# Fitting a minibinder to a DUF86 protein

How does a small protein grip a surface where oily side chains lie right beside charged ones? That was the problem posed by a DUF86 domain-containing protein from Dethiobacter alkaliphilus, whose site mixes phenylalanine, leucine and valine with lysine, glutamate and glutamine. All structures and outcomes here were model predictions, and experiments might tell a different story.

The target sequence was: MVVRYHGAEDFIRDLALFDEVMGDWRRYRETVSLRQLLENRDTRNMVLYSMLITFQSVMRCSHHVIIKNYLPKPGTYEETFLILRKAGLLESSFADKLAGLVSYRQALVNSPQAVDLREIYEVLSNDLQVLELYRVKLEALMKDEE

The 77-residue starting binder was: MKKLIEKYIKKIEELLKDHDEESEEILKEMKEFLEENKDSDDPNAILDGLIAFYEKIYGKKDGDDIFKLILEFGKEA

Predicted complex (target, then binder):
């Protein structure tokens, strides 16, 4: 008998938080222009922080999958998706896309003034769909079999 | 699961009636994939296959209908 998985309630909470931050991302995608991102420091900081906490939320949710499947602890955000790919839990190209997306976290933490804001705008504009698909995949991966 | 797959085959057939040639090819491939897997009892494998089609349309203007179809399937599975 497997010891009760204490993380089930934690996963539900982490997933709800992920949904909240995706909602913020969606709102910013719809309301923030490239000009505002380039010229308005307060708006810029708001968007960059929103992305940062979104990537953190992605990692919290993903670690539940790692633990449930007895997989090795990743050393980086990106390695999480390599581990999931190797375990057959994520399709290869999708895992690579997710790894590329979360790799922005390092730059956002270390050198936010040096990030390419035009590239950030492309991420804000286009990559919510990747997060939405991953949200659905996370739920499927954490679903208890029978 | 077969019932859900059949539902989405029909949704693809409706999309095929009104779309451009590039989307038509992707939609036909998706339909064929679902037909080949209509007896599957593994929703995660079906979802993974559908997500792979999303990678073919990522960044393309006409991909919204395909993305929404995949997202809806994933939510219902």
């Amino acid at each position: 008998m497997v010891v009760r998985y204490h993380g089930a309630e934690d996963f539900i909470r982490d997933l709800a938080l992920f949904d909240e931050v995706m909602g913020d991302w969606r709102r910013y995608r719809e309301t923030v222009s490239l000009r505002q991102l380039l010229e308005n420091r307060d708006t810029r900081n708001m968007v960059l922080y929103s992305m940062l906490i979104t990537f953190q939320s992605v990692m919290r949710c993903s670690h539940h999958v790692i633990i449930k499947n007895y997989l090795p602890k990743p050393g980086t955000y990106e390695e999480t998706f390599l581990i999931l790919r190797k375990a057959g839990l994520l399709e290869s190209s999708f895992a690579d896309k997710l790894a590329g997306l979360v790799s922005y976290r390092q730059a956002l933490v270390n050198s936010p003034q040096a990030v390419d804001l035009r590239e950030i705008y492309e991420v804000l504009s286009n990559d919510l769909q990747v997060l939405e698909l991953y949200r659905v995949k996370l739920e499927a991966l954490m679903k208890d079999e029978e | 699961m077969k019932k859900l797959i059949e539902k989405y085959i029909k949704k693809i057939e409706e999309l095929l009636k009104d779309h451009d040639e590039e989307s038509e090819e992707i939609l036909k491939e998706m339909k064929e994939f679902l037909e080949e897997n209509k007896d599957s009892d593994d929703p995660n494998a079906i979802l993974d296959g559908l997500i792979a089609f999303y990678e073919k349309i990522y960044g393309k203007k006409d991909g919204d209908d395909i993305f929404k179809l995949i997202l809806e399937f994933g939510k219902e599975a």

The binder met the target mainly through its third and fourth helices. We compared each variant with the current lead, the best design up to that point. Below, residues numbered 77 or lower are the binder's, and higher numbers are the target's.

## The tail and the third helix

Changing alanine 77 to isoleucine, at the binder's tail, was likely an improvement. Alanine had only grazed the target's Lys143, whereas the new residue formed a backbone hydrogen bond with it. The larger side chain may have helped settle the tail, and this variant became the current lead.

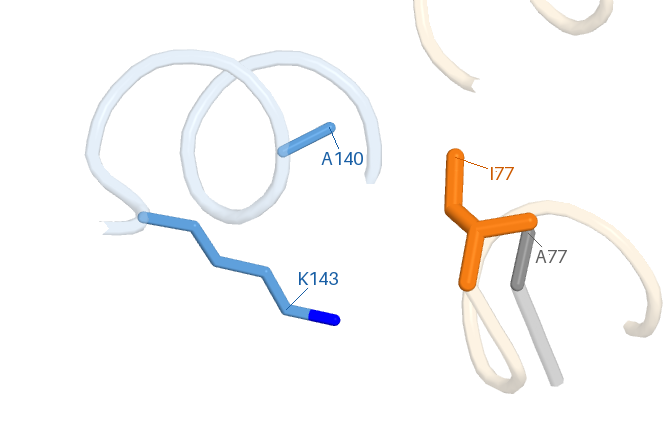
Alanine 77 to isoleucine near Ala140 and Lys143, with the old side chain gray, the new one orange and target residues blue. The close-ups each come from a single predicted structure, whose polar contacts are dashed; only those that persist from model to model count as bonds in the text.

With tyrosine 54 to arginine, in the third helix, engagement with the target likely faded. Arginine kept the hydrogen bond to Gln129 but gave up the ring's packing against Gln129 and Leu133, and the binder's Tyr58 lost contacts too. A charged chain probably suited this oily patch poorly, so tyrosine stayed.

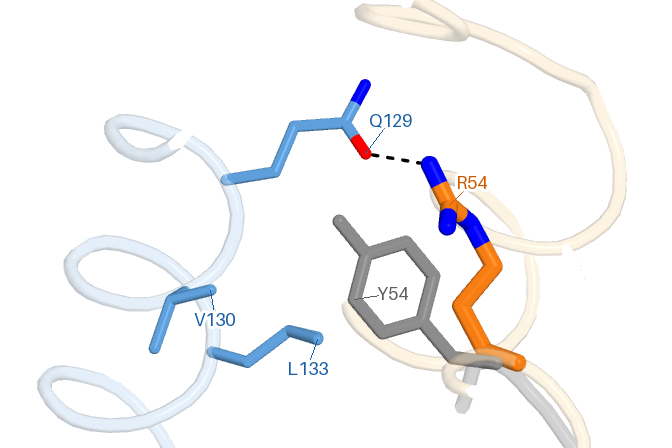
Tyrosine 54 to arginine, with the target's Gln129, Val130 and Leu133.

Where we changed aspartate 48 to asparagine, in the same helix, predicted affinity climbed. The salt bridge to the target's Lys137 became a hydrogen bond, and the amide also rested against Leu90. A neutral group is cheaper to strip of water, which may have outweighed the lost charge pairing. Asn48 joined the current lead.

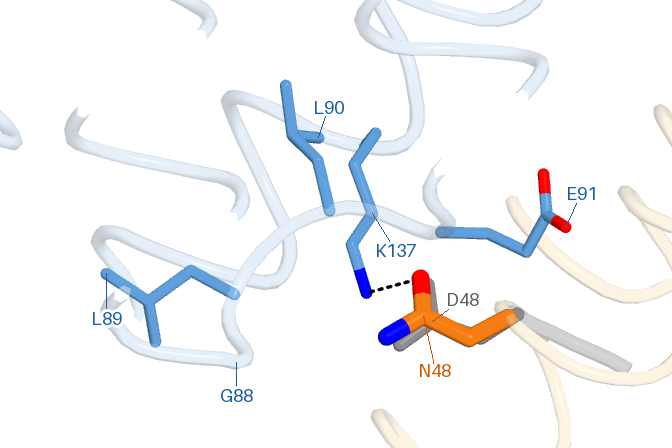
Aspartate 48 to asparagine, beside the target's Gly88 through Glu91 and Lys137.

## The face around Gln129 and Leu133

Phenylalanine 67 to leucine, in the fourth helix, was likely a setback. The ring had spanned the target's Gln129, Glu132 and Leu133, and leucine no longer touched Glu132. The smaller side chain seemed to lack the reach, and we kept Phe67.

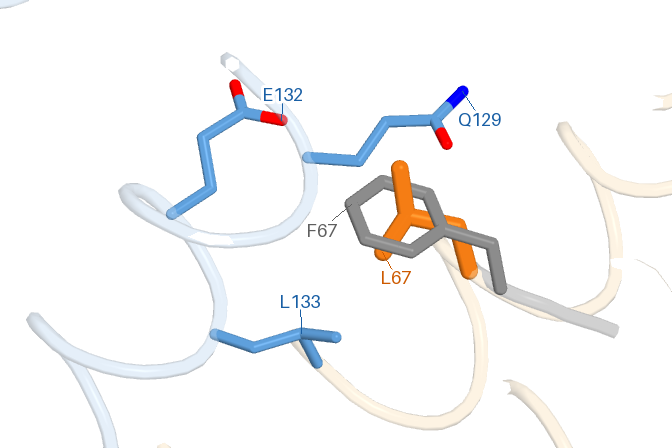
Phenylalanine 67 to leucine, against the target's Gln129, Glu132 and Leu133.

The tyrosine 54 to phenylalanine variant likely engaged the target more strongly. Removing the hydroxyl cost the hydrogen bond to Gln129, but the ring still lay against Gln129, Val130 and Leu133, and now met Phe94 and Lys97 as well. Ring packing apparently mattered more than that bond. Phe54 was carried forward.

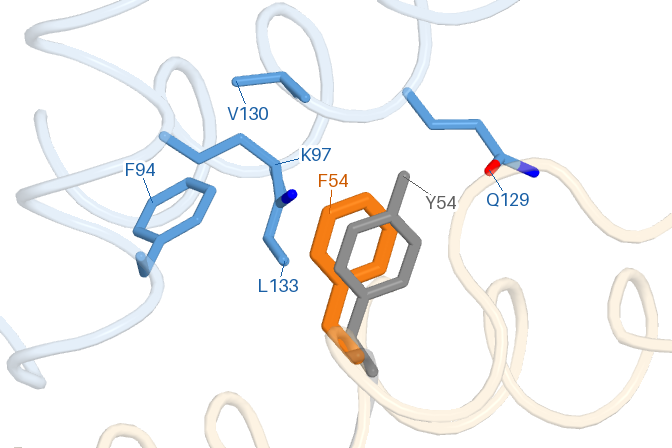
Tyrosine 54 to phenylalanine, among the target's Phe94, Lys97, Gln129, Val130 and Leu133.

## Alongside Phe94 and Lys97

When we changed isoleucine 51 to methionine and glutamate 55 to methionine, both in the third helix, computed affinity rose. Met51 kept isoleucine's contacts with Phe94 and Leu133 and extended to Lys137. Met55 traded a salt bridge with Lys97 for packing against Ser93, Phe94 and Lys97.

Flexible, nonpolar methionine can lie along both an aromatic ring and the carbon chain of a lysine, which may explain the gain. Neither change was tested alone, so neither could claim the credit, and both entered the current lead.

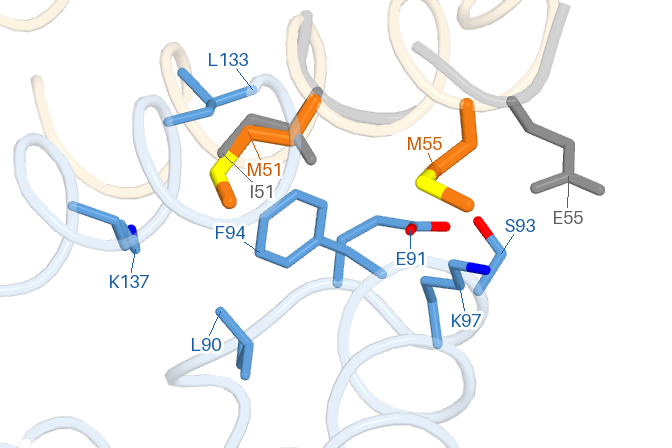
Isoleucine 51 to methionine and glutamate 55 to methionine, near the target's Ser93, Phe94, Lys97, Leu133 and Lys137.

Tyrosine 8 to valine, together with tyrosine 58 to glutamine, was likely a wash. Position 8, in the first helix, made no lasting target contact in either form. In the loop, Tyr58 had hydrogen-bonded to Lys97 and leaned on Lys97 and Val130, whereas glutamine bonded to the backbone of Asn126. That new attachment may have offset the losses. We kept neither change.

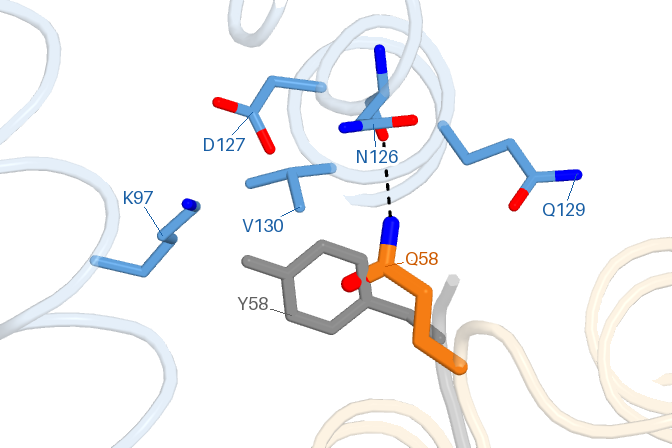
Tyrosine 58 to glutamine, with the target's Lys97, Asn126, Asp127, Gln129 and Val130.

## The margins of the interface

With aspartate 62 to glycine, engagement likely remained steady. Neither residue held on to the target from this loop position, so removing the charge disturbed no direct interaction. The current lead stood.

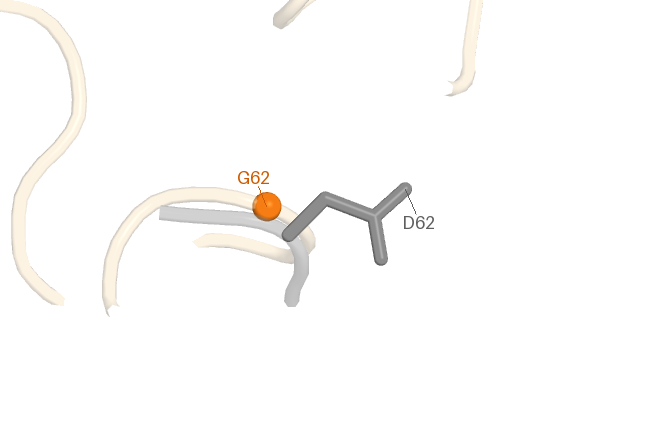
Aspartate 62 to glycine, with no target residue near enough to draw.

Where isoleucine 46 became valine, predicted affinity was preserved. Although it sat in the third helix, this position had no persistent contact with the target before or after the trimming. We retained isoleucine.

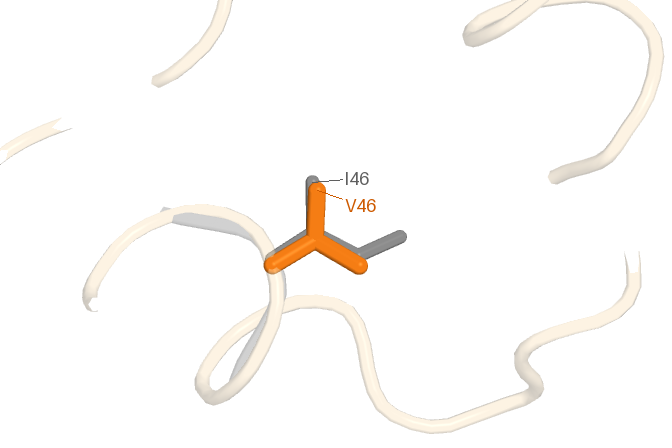
Isoleucine 46 to valine, with no target residue close enough to appear.

Lysine 75 to tyrosine, in the fourth helix, likely made little difference. Both side chains rested on the target's Val136, so the ring apparently offered nothing beyond lysine's carbon chain. Lys75 stayed.

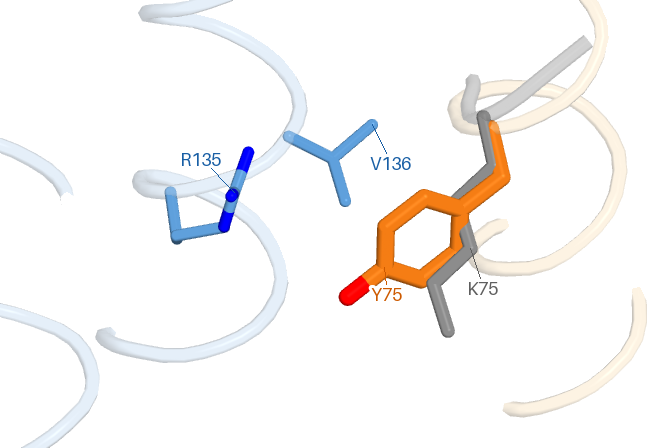
Lysine 75 to tyrosine, beside the target's Arg135 and Val136.

## The central patch and its polar rim

For the reversal, phenylalanine 54 to tyrosine, engagement likely held level. The ring kept its contacts with Phe94, Gln129, Val130 and Leu133, and the hydrogen bond to Gln129 returned. Unlike the earlier tyrosine, this one touched Phe94, so phenylalanine's advantage may have depended on the surrounding residues, now including the methionines. Phe54 remained.

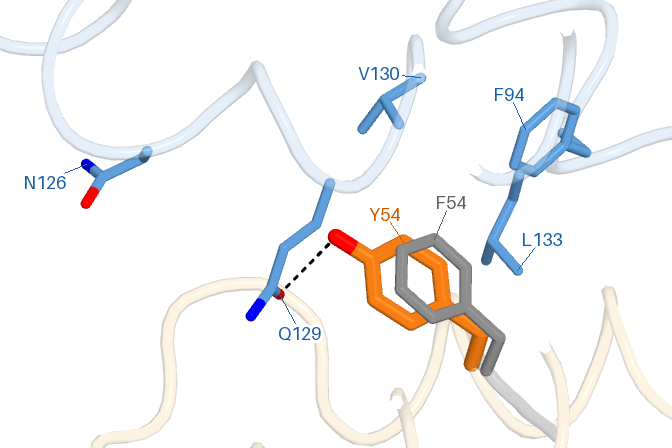
Phenylalanine 54 to tyrosine, among the target's Phe94, Asn126, Gln129, Val130 and Leu133.

When we paired asparagine 48 to serine with isoleucine 77 to glutamine, predicted affinity fell sharply. Serine still bonded to Lys137, but lost asparagine's hydrogen bond to the Gly88 backbone and its packing against Leu90 and Glu91. Glutamine kept the backbone bond to Lys143 but lost the contact with Ala140 that isoleucine made in the current lead. Either change could have been responsible, and both were dropped.

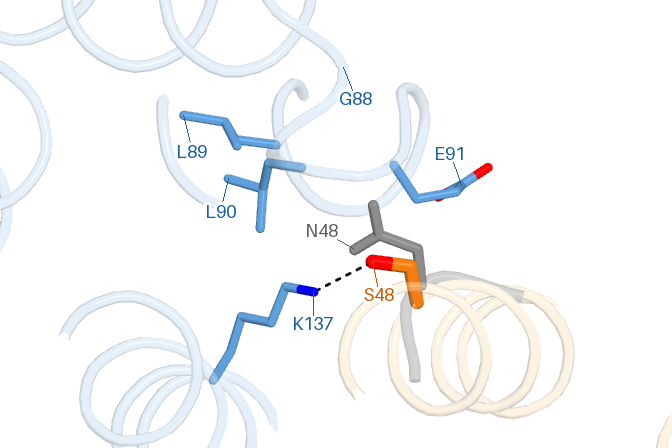
Asparagine 48 to serine, beside the target's Gly88 through Glu91 and Lys137.

Phenylalanine 54 to lysine was likely a major setback. Lysine hydrogen-bonded to Gln129 and still touched Leu133, but let go of Phe94 and Val130. As with arginine, a polar bond seemed a poor exchange for an aromatic ring, and we kept Phe54.

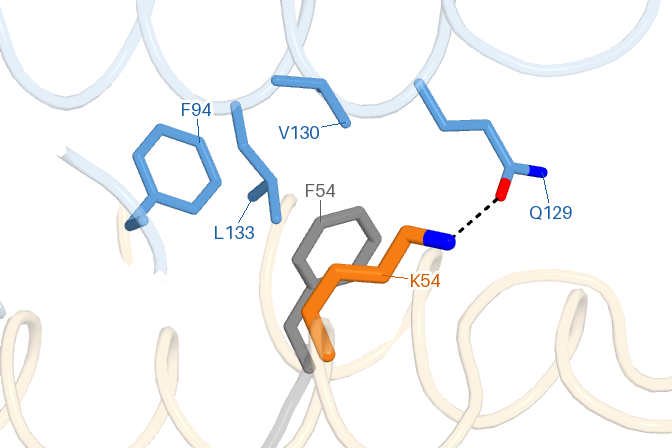
Phenylalanine 54 to lysine, with the target's Phe94, Gln129, Val130 and Leu133.

## The connecting loop and the flanking helices

The tyrosine 58 to proline variant's engagement likely weakened. The hydrogen bond to Lys97 and the packing against Lys97 and Val130 disappeared. Unlike glutamine, proline found no substitute contact, and its rigid ring may also have constrained the loop. Tyr58 stayed.

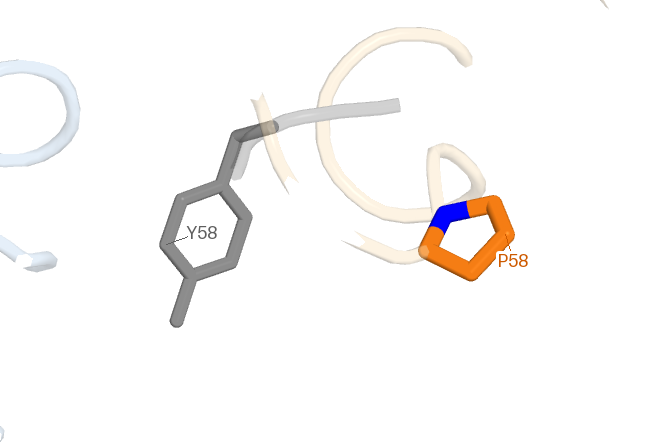
Tyrosine 58 to proline, with the old binder laid onto the new pose and no target residue close enough to draw.

Where we changed phenylalanine 67 to methionine, modelled affinity slipped. Methionine touched Gln129 but not Glu132, while the binder's Asp64 lost its hydrogen bond to Gln129 and Ile70 came away from Leu133. The flat ring may have helped seat the fourth helix, and it was retained.

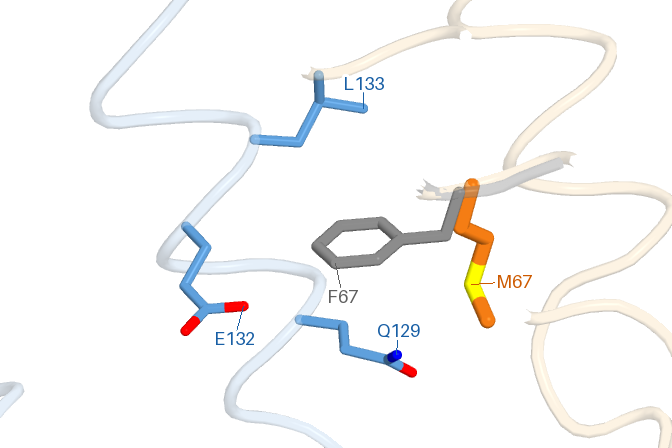
Phenylalanine 67 to methionine, facing the target's Gln129, Glu132 and Leu133.

Asparagine 44 to tryptophan, made with tyrosine 58 to phenylalanine, was likely a large step backward. In the third helix, Asn44 had hydrogen-bonded to Lys137 and the Ala140 backbone, whereas tryptophan only pressed against Lys137 and Leu141. The binder's Asn48 also lost hold of Gly88 and Leu90.

Phe58 gave up the hydrogen bond to Lys97, though it added packing against Asn126 and Asp127. The bulky tryptophan may have disrupted a polar network, but the pairing left the cause unresolved. We kept neither change.

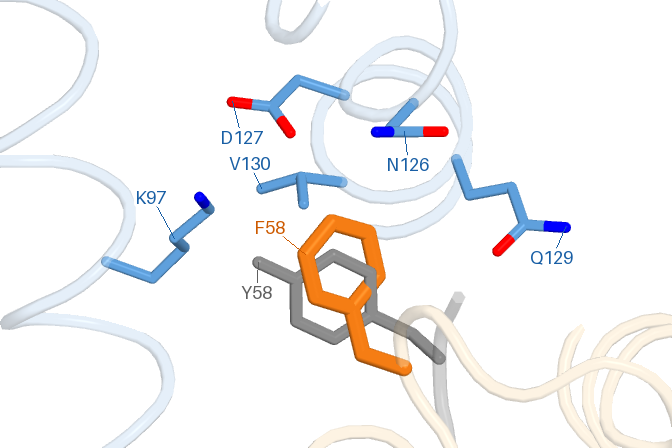
Tyrosine 58 to phenylalanine, with the target's Lys97, Asn126, Asp127, Gln129 and Val130.

When we tried phenylalanine 67 to leucine in this newer background, engagement likely faded again. Leucine kept Gln129 but missed Glu132, and the binder's Ile70 parted from Leu133, much as with methionine. Phe67 stayed.

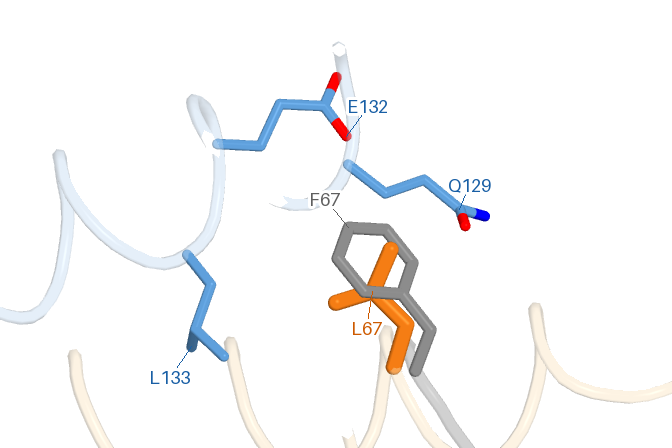
Phenylalanine 67 to leucine in the newer background, with the target's Gln129, Glu132 and Leu133.

## What this target asked of a binder

The best design came from the double methionine variant, and carried Asn48, Met51, Phe54, Met55 and Ile77. It was predicted to be far better than the start, with a confidently modelled interface.

Its sequence was: MKKLIEKYIKKIEELLKDHDEESEEILKEMKEFLEENKDSDDPNAILNGLMAFFMKIYGKKDGDDIFKLILEFGKEI

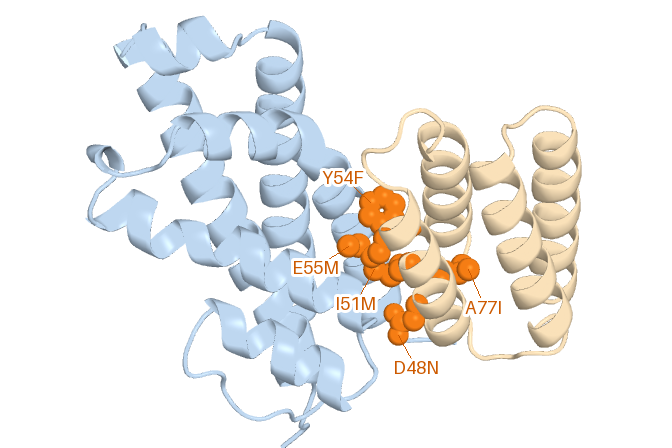
The final complex, with the target pale blue, the binder pale orange and side chains that differ from the start as orange spheres.

The predictions favored a nonpolar center over the target's Phe94, Val130 and Leu133. That meant an aromatic ring at binder position 54, with or without a hydroxyl, and the methionine pair at 51 and 55. They also favored phenylalanine at 67, reaching across Gln129 and Glu132.

Around that center, they favored a neutral amide at 48, linking Lys137 to the target's loop, and isoleucine at 77. Asn44 looked worth keeping for its hydrogen bonds, though it was never changed alone, and position 58 seemed to need a side chain able to reach the target. Positions 46, 62 and 75 tolerated the changes tried.

The modelled losses argued against a positive charge at 54, leucine or methionine at 67, and proline at 58. They also warned against combining Ser48 with Gln77, or Trp44 with Phe58.